Mutating a minibinder against an Emcibacter PAS domain protein

The target was a PAS domain-containing protein from Emcibacter.

Target sequence: MSNRIFNSDVKLDDIPVESLQTLFTYWNEIRGSRAMPARVDIEPARLASILPMLVLIDVESDPMRFKIRLMGSENVKVAGEDMTGRYIETLNSYDRLYENLTWLVDNRLPYLACGTVDWRAKNYMSYHTLGLPLSDNDRDVNMILFGFYYFFNNAAGNGGPQQI

Starting binder sequence: MSLKKIILFERFVQYLFKYPELFKKGESIESFIKRMFVKFLVEEKGFTKEEAEKFLKENEDSIIKFALRYLLNWLDEDQLMKFLNKNK

All structures, and the effects of all mutations, were computed rather than measured.

In the first step, the modeled complex suggested that mutating the binder's phenylalanine 17 to leucine and tyrosine 19 to asparagine tightened binding. Leu17, in helix 1, lay against the target's Pro44, Ala45 and Ala48 as the ring had, while loop position 19 made no lasting contact in either form. A smaller hydrophobe may have suited these compact residues, but the mutations were not tested apart. Both were carried forward as the running best.

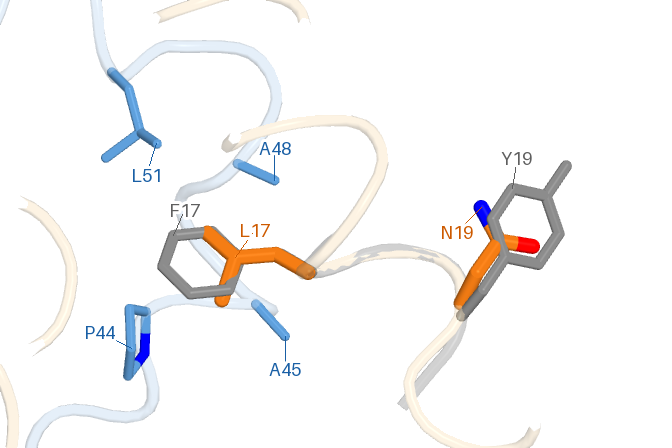
Phenylalanine 17 to leucine and tyrosine 19 to asparagine, with old side chains in gray, new ones in orange, and the target's Pro44, Ala45, Ala48 and Leu51 in blue. These views use one predicted model apiece and draw its polar contacts as dashes; the description keeps to bonds found in a majority of the models.

In our computational screen, mutating leucine 75 to methionine was predicted to strengthen binding over the running best. This loop residue after helix 3 rested on the target's Pro44 before and after. Flexible, unbranched methionine perhaps fitted the proline ring more closely, and it was retained.

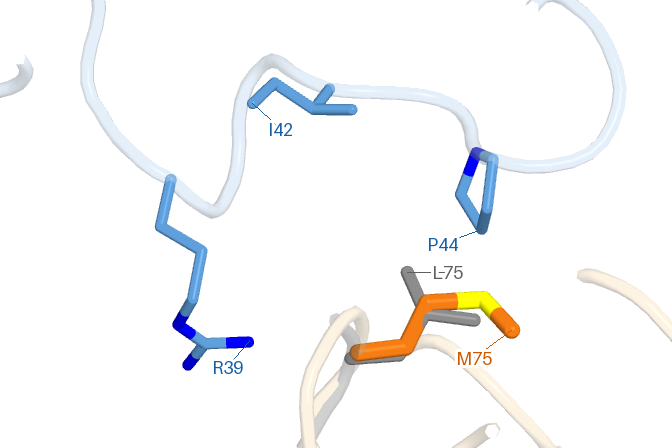
Leucine 75 to methionine, with the target's Arg39, Ile42 and Pro44.

For binding to the target, tyrosine 70 to phenylalanine was predicted to be detrimental. Either ring, projecting from helix 3, packed against the target's Leu51 and Leu70, so the contacts did not explain why the hydroxyl mattered. Tyrosine stayed.

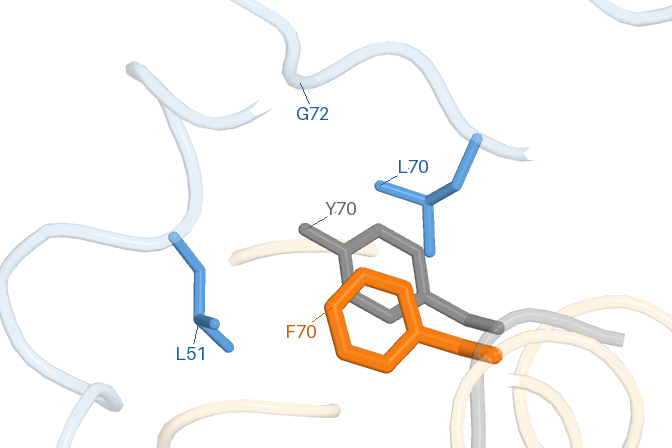
Tyrosine 70 to phenylalanine, with the target's Leu51, Leu70 and Gly72.

Modeling suggested that isoleucine 64 to valine with leucine 72 to histidine, both in helix 3, left binding about level with the running best. Position 64 had no steady partner, and position 72 only grazed the target's Arg69 in either form. Such peripheral sites apparently had little to contribute, and neither mutation was kept.

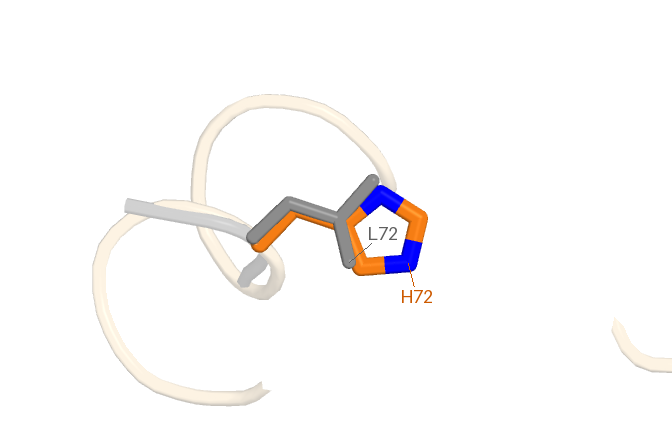
Leucine 72 to histidine, with no target residue near enough to draw.

The next step combined leucine 17 to methionine, methionine 75 to phenylalanine and glutamine 79 to tryptophan, and was predicted to weaken binding greatly. Met17 traded the target's Ala45 for Ala48, and Phe75 still met Pro44. In helix 4, Trp79 stayed against the target's Val40 but lost the hydrogen bond that glutamine had made to its backbone. That loss or the added bulk could have been responsible, and the set was discarded.

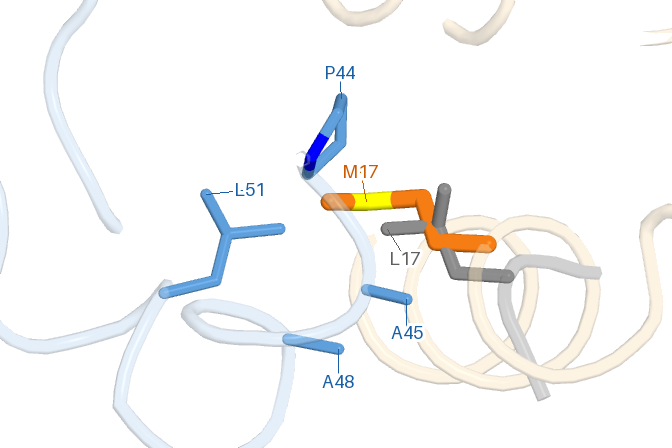
Leucine 17 to methionine, with the target's Pro44, Ala45, Ala48 and Leu51.

Glutamate 10 to lysine, paired with tyrosine 70 to phenylalanine, was roughly neutral for predicted binding. Glu10, in helix 1, had touched the target's Pro52 and hydrogen bonded to both the side chain and backbone of Ser73. Lysine instead bonded to the backbone of Met71, lay along Ser73 and Val76, and formed a salt bridge with Asp82. Phe70 kept its leucine partners. Since Phe70 alone had been unfavorable, lysine may have compensated for it, but the pair was not adopted.

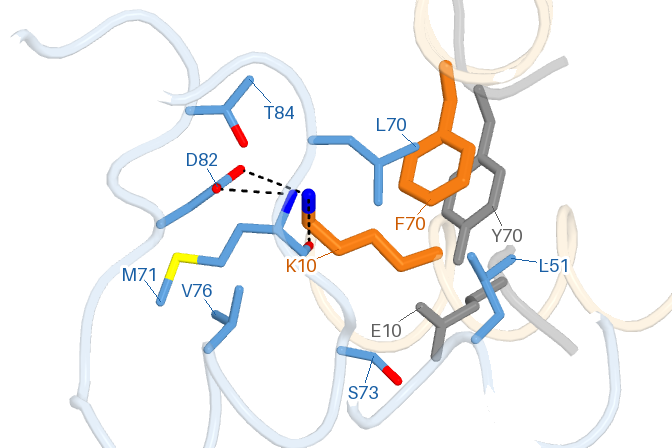
Glutamate 10 to lysine and tyrosine 70 to phenylalanine, with the target's Leu51, Leu70, Met71, Ser73, Val76 and Asp82.

The calculations suggested that leucine 3 to alanine with glutamate 10 to phenylalanine loosened binding severely. No reliable placement of the binder emerged, so new contacts could not be read. Alanine offered little to replace Leu3's packing against the target's Val76 and Lys77, and phenylalanine could not reproduce the hydrogen bonds to Ser73. Helix 1 may thus have lost both holds, and the running best stood.

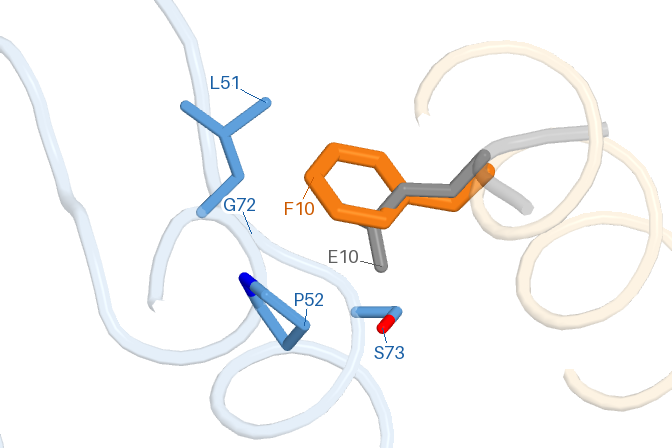
Glutamate 10 to phenylalanine, with the target's Leu51, Pro52, Gly72 and Ser73.

In the screen, isoleucine 6 to phenylalanine was predicted to leave binding essentially unchanged. From helix 1, isoleucine had only brushed the target's Ser73, Val76 and Asp82, whereas the ring packed against them. Extra nonpolar contact with this partly polar patch seemed to earn little, and the mutation was dropped.

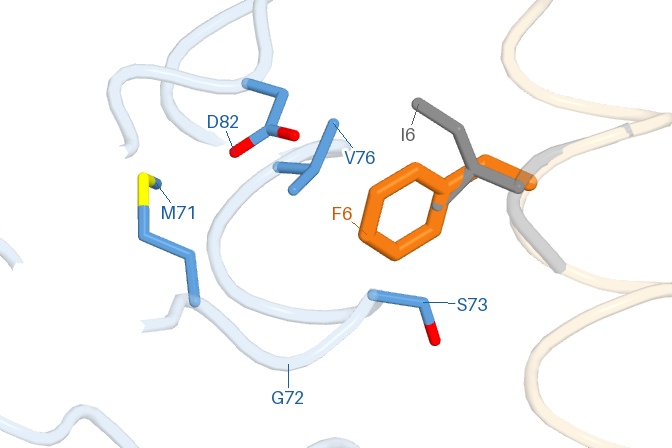
Isoleucine 6 to phenylalanine, with the target's Ser73, Val76 and Asp82.

Leucine 3 to aspartate was detrimental to predicted binding and was rejected. The short carboxylate hardly reached the target's Val76 and Lys77, and formed no salt bridge with the lysine. This site probably needed a nonpolar group long enough to cover the valine and the lysine's hydrocarbon stem.

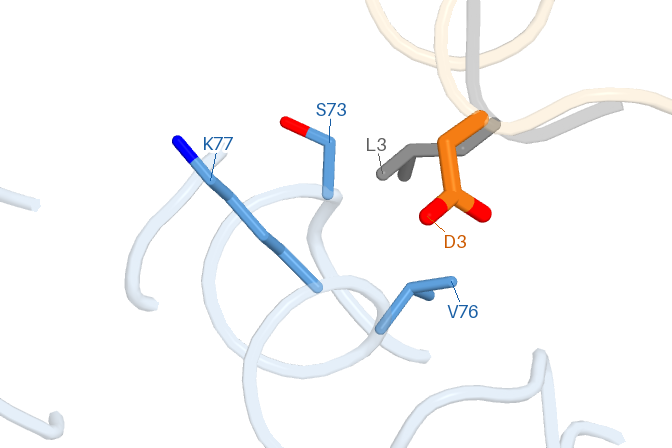
Leucine 3 to aspartate, with the target's Ser73, Val76 and Lys77.

The modeled complex suggested that mutating the binder's arginine 69 to asparagine, asparagine 73 to alanine and methionine 81 to leucine tightened binding. In helix 3, position 69 gave up a faint contact with the target's Thr84, and Asn73 had hydrogen bonded to the target's Arg69. Afterward, the backbones of the binder's Ala73 and Leu72 bonded to that arginine, and Ala73 still packed against the target's Leu70. Position 81, in helix 4, had no steady target contact. A smaller residue at 73 may have eased the backbone's approach, although no mutation could be credited alone. The trio entered the running best.

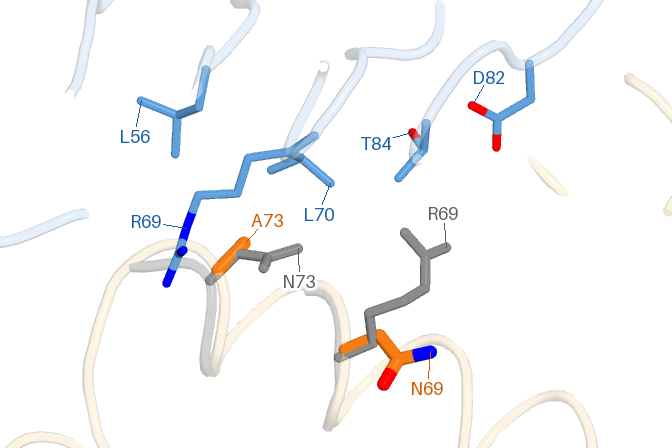
Asparagine 73 to alanine and arginine 69 to asparagine, with the target's Leu56, Arg69, Leu70, Asp82 and Thr84.

Together, glutamate 10 to aspartate, leucine 17 to alanine and aspartate 76 to glutamate were predicted to weaken binding sharply. The binder's position became too uncertain to assign contacts. Loop residue 76 had scarcely met the target's Arg39, so shortening the helix 1 side chains that faced Ser73 and Pro44 seemed the likelier cause. None was retained.

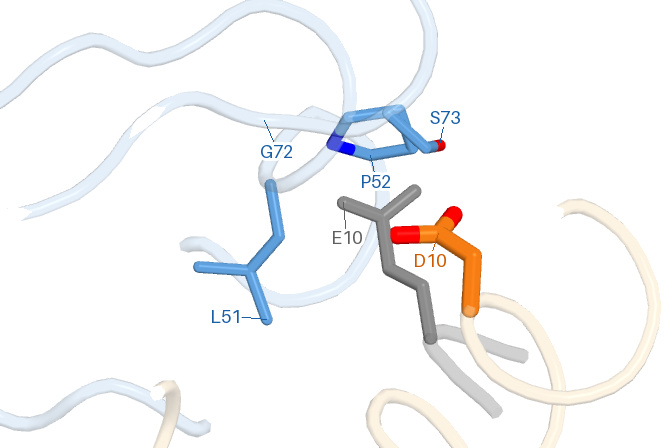
Glutamate 10 to aspartate, with the target's Leu51, Pro52, Gly72 and Ser73.

For binding to the target, glutamate 10 to tyrosine was predicted to be strongly detrimental. Tyrosine bonded to the backbone of the target's Met71 and packed against Met71 and Ser73, but the Ser73 hydrogen bonds and the Pro52 contact disappeared. Unlike lysine, it brought no salt bridge in exchange, which may explain the cost. Glutamate remained.

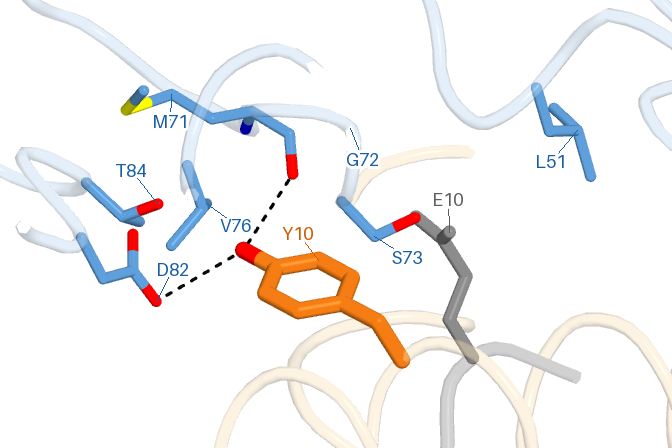
Glutamate 10 to tyrosine, with the target's Leu51, Met71, Ser73, Val76 and Asp82.

Modeling suggested that glutamate 10 to aspartate, on its own, loosened binding greatly relative to the running best. Aspartate preserved the charge and the hydrogen bonds to the target's Ser73, but no longer touched Pro52. The binder's Gln14 also lost its bond to the target's Ala48 backbone, and Leu3 left Lys77. Reaching the serine with a shorter side chain may have pulled helix 1 out of position. The mutation was set aside.

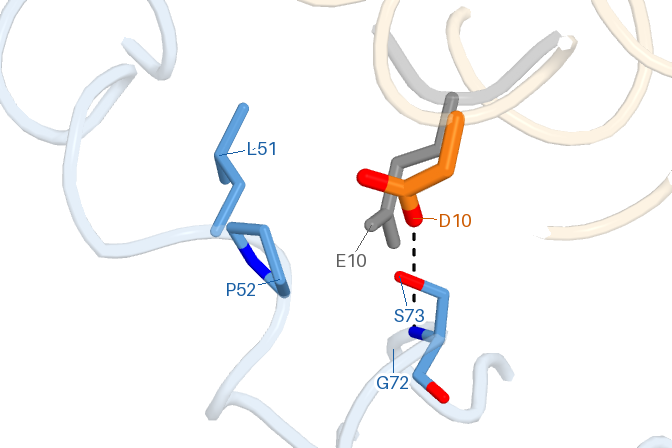
Glutamate 10 to aspartate, with the target's Leu51, Pro52, Gly72 and Ser73.

In the screen, glutamate 10 to lysine with glutamine 79 to methionine was predicted to weaken binding. Lys10 again exchanged the bonds to the target's Ser73 for links to Met71 and Asp82. Met79 packed against Val40 but could not hydrogen bond to its backbone. Given lysine's earlier tolerance, suspicion fell on position 79, though it was not isolated. Neither mutation was kept.

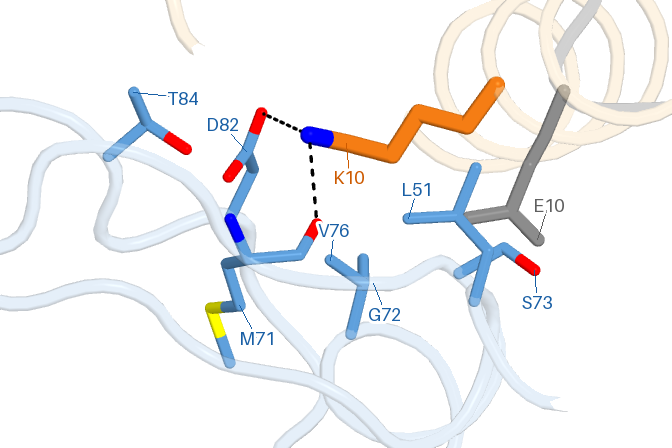
Glutamate 10 to lysine, with the target's Met71, Ser73, Val76 and Asp82.

Isoleucine 6 to lysine was about neutral for predicted binding. In place of isoleucine's glancing contacts, lysine packed against the target's Ser73, Val76 and Asp82, bonded to the Met71 backbone and formed a salt bridge with Asp82. The cost of ordering and desolvating it may have canceled these gains. Isoleucine stayed.

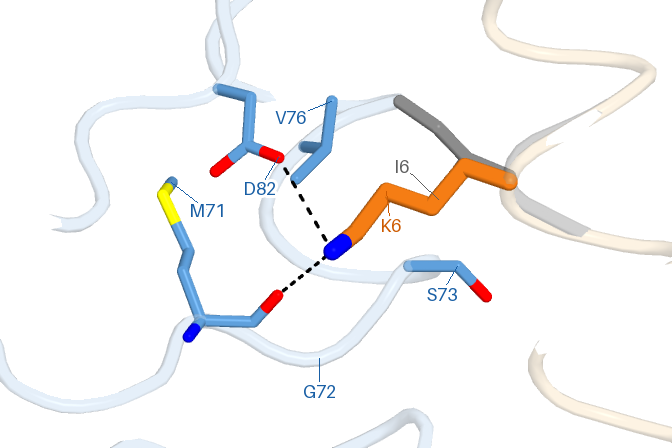
Isoleucine 6 to lysine, with the target's Met71, Ser73, Val76 and Asp82.

The modeled complex suggested that alanine 67 to valine did not appreciably change binding. Neither side chain at this helix 3 position engaged the target steadily, and the running best stood.

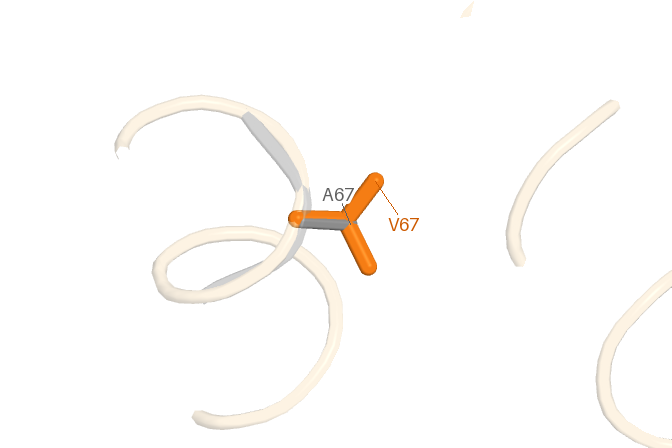
Alanine 67 to valine, with no target residue near enough to draw.

The best design overall carried Leu17, Asn19, Asn69, Ala73, Met75 and Leu81. Its interface was confidently modeled, and it was predicted to bind far better than the starting design.

Final binder sequence: MSLKKIILFERFVQYLLKNPELFKKGESIESFIKRMFVKFLVEEKGFTKEEAEKFLKENEDSIIKFALNYLLAWMDEDQLLKFLNKNK

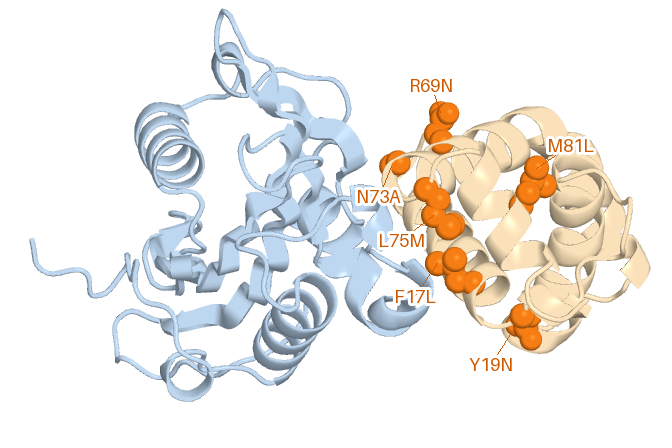
The whole final complex, with the target in pale blue, the binder in pale orange and side chains that differ from the start as orange spheres.

The predictions favored a hydrophobic center bordered by well-placed hydrogen bonds. The binder's Trp74, never mutated, lay among the target's Ile42, Pro44, Leu47, Leu51, Leu54, Leu56, Leu70 and Leu145, with the binder's Tyr70 alongside. The favored binder placed leucine 17 and methionine 75 against the target's Pro44, leucine 3 against Val76 and Lys77, and alanine 73 where its own backbone met Arg69. Its glutamate 10 reached the target's Ser73, and its glutamines 14 and 79 bonded to the backbones of Ala48 and Val40.

The predictions argued against aspartate or aromatic residues at binder position 10, aspartate at 3, phenylalanine at 70 on its own and, less certainly, hydrophobic replacements at 79. Extra contacts from position 6 and the mutations tried at 64, 67 and 72 offered no predicted advantage.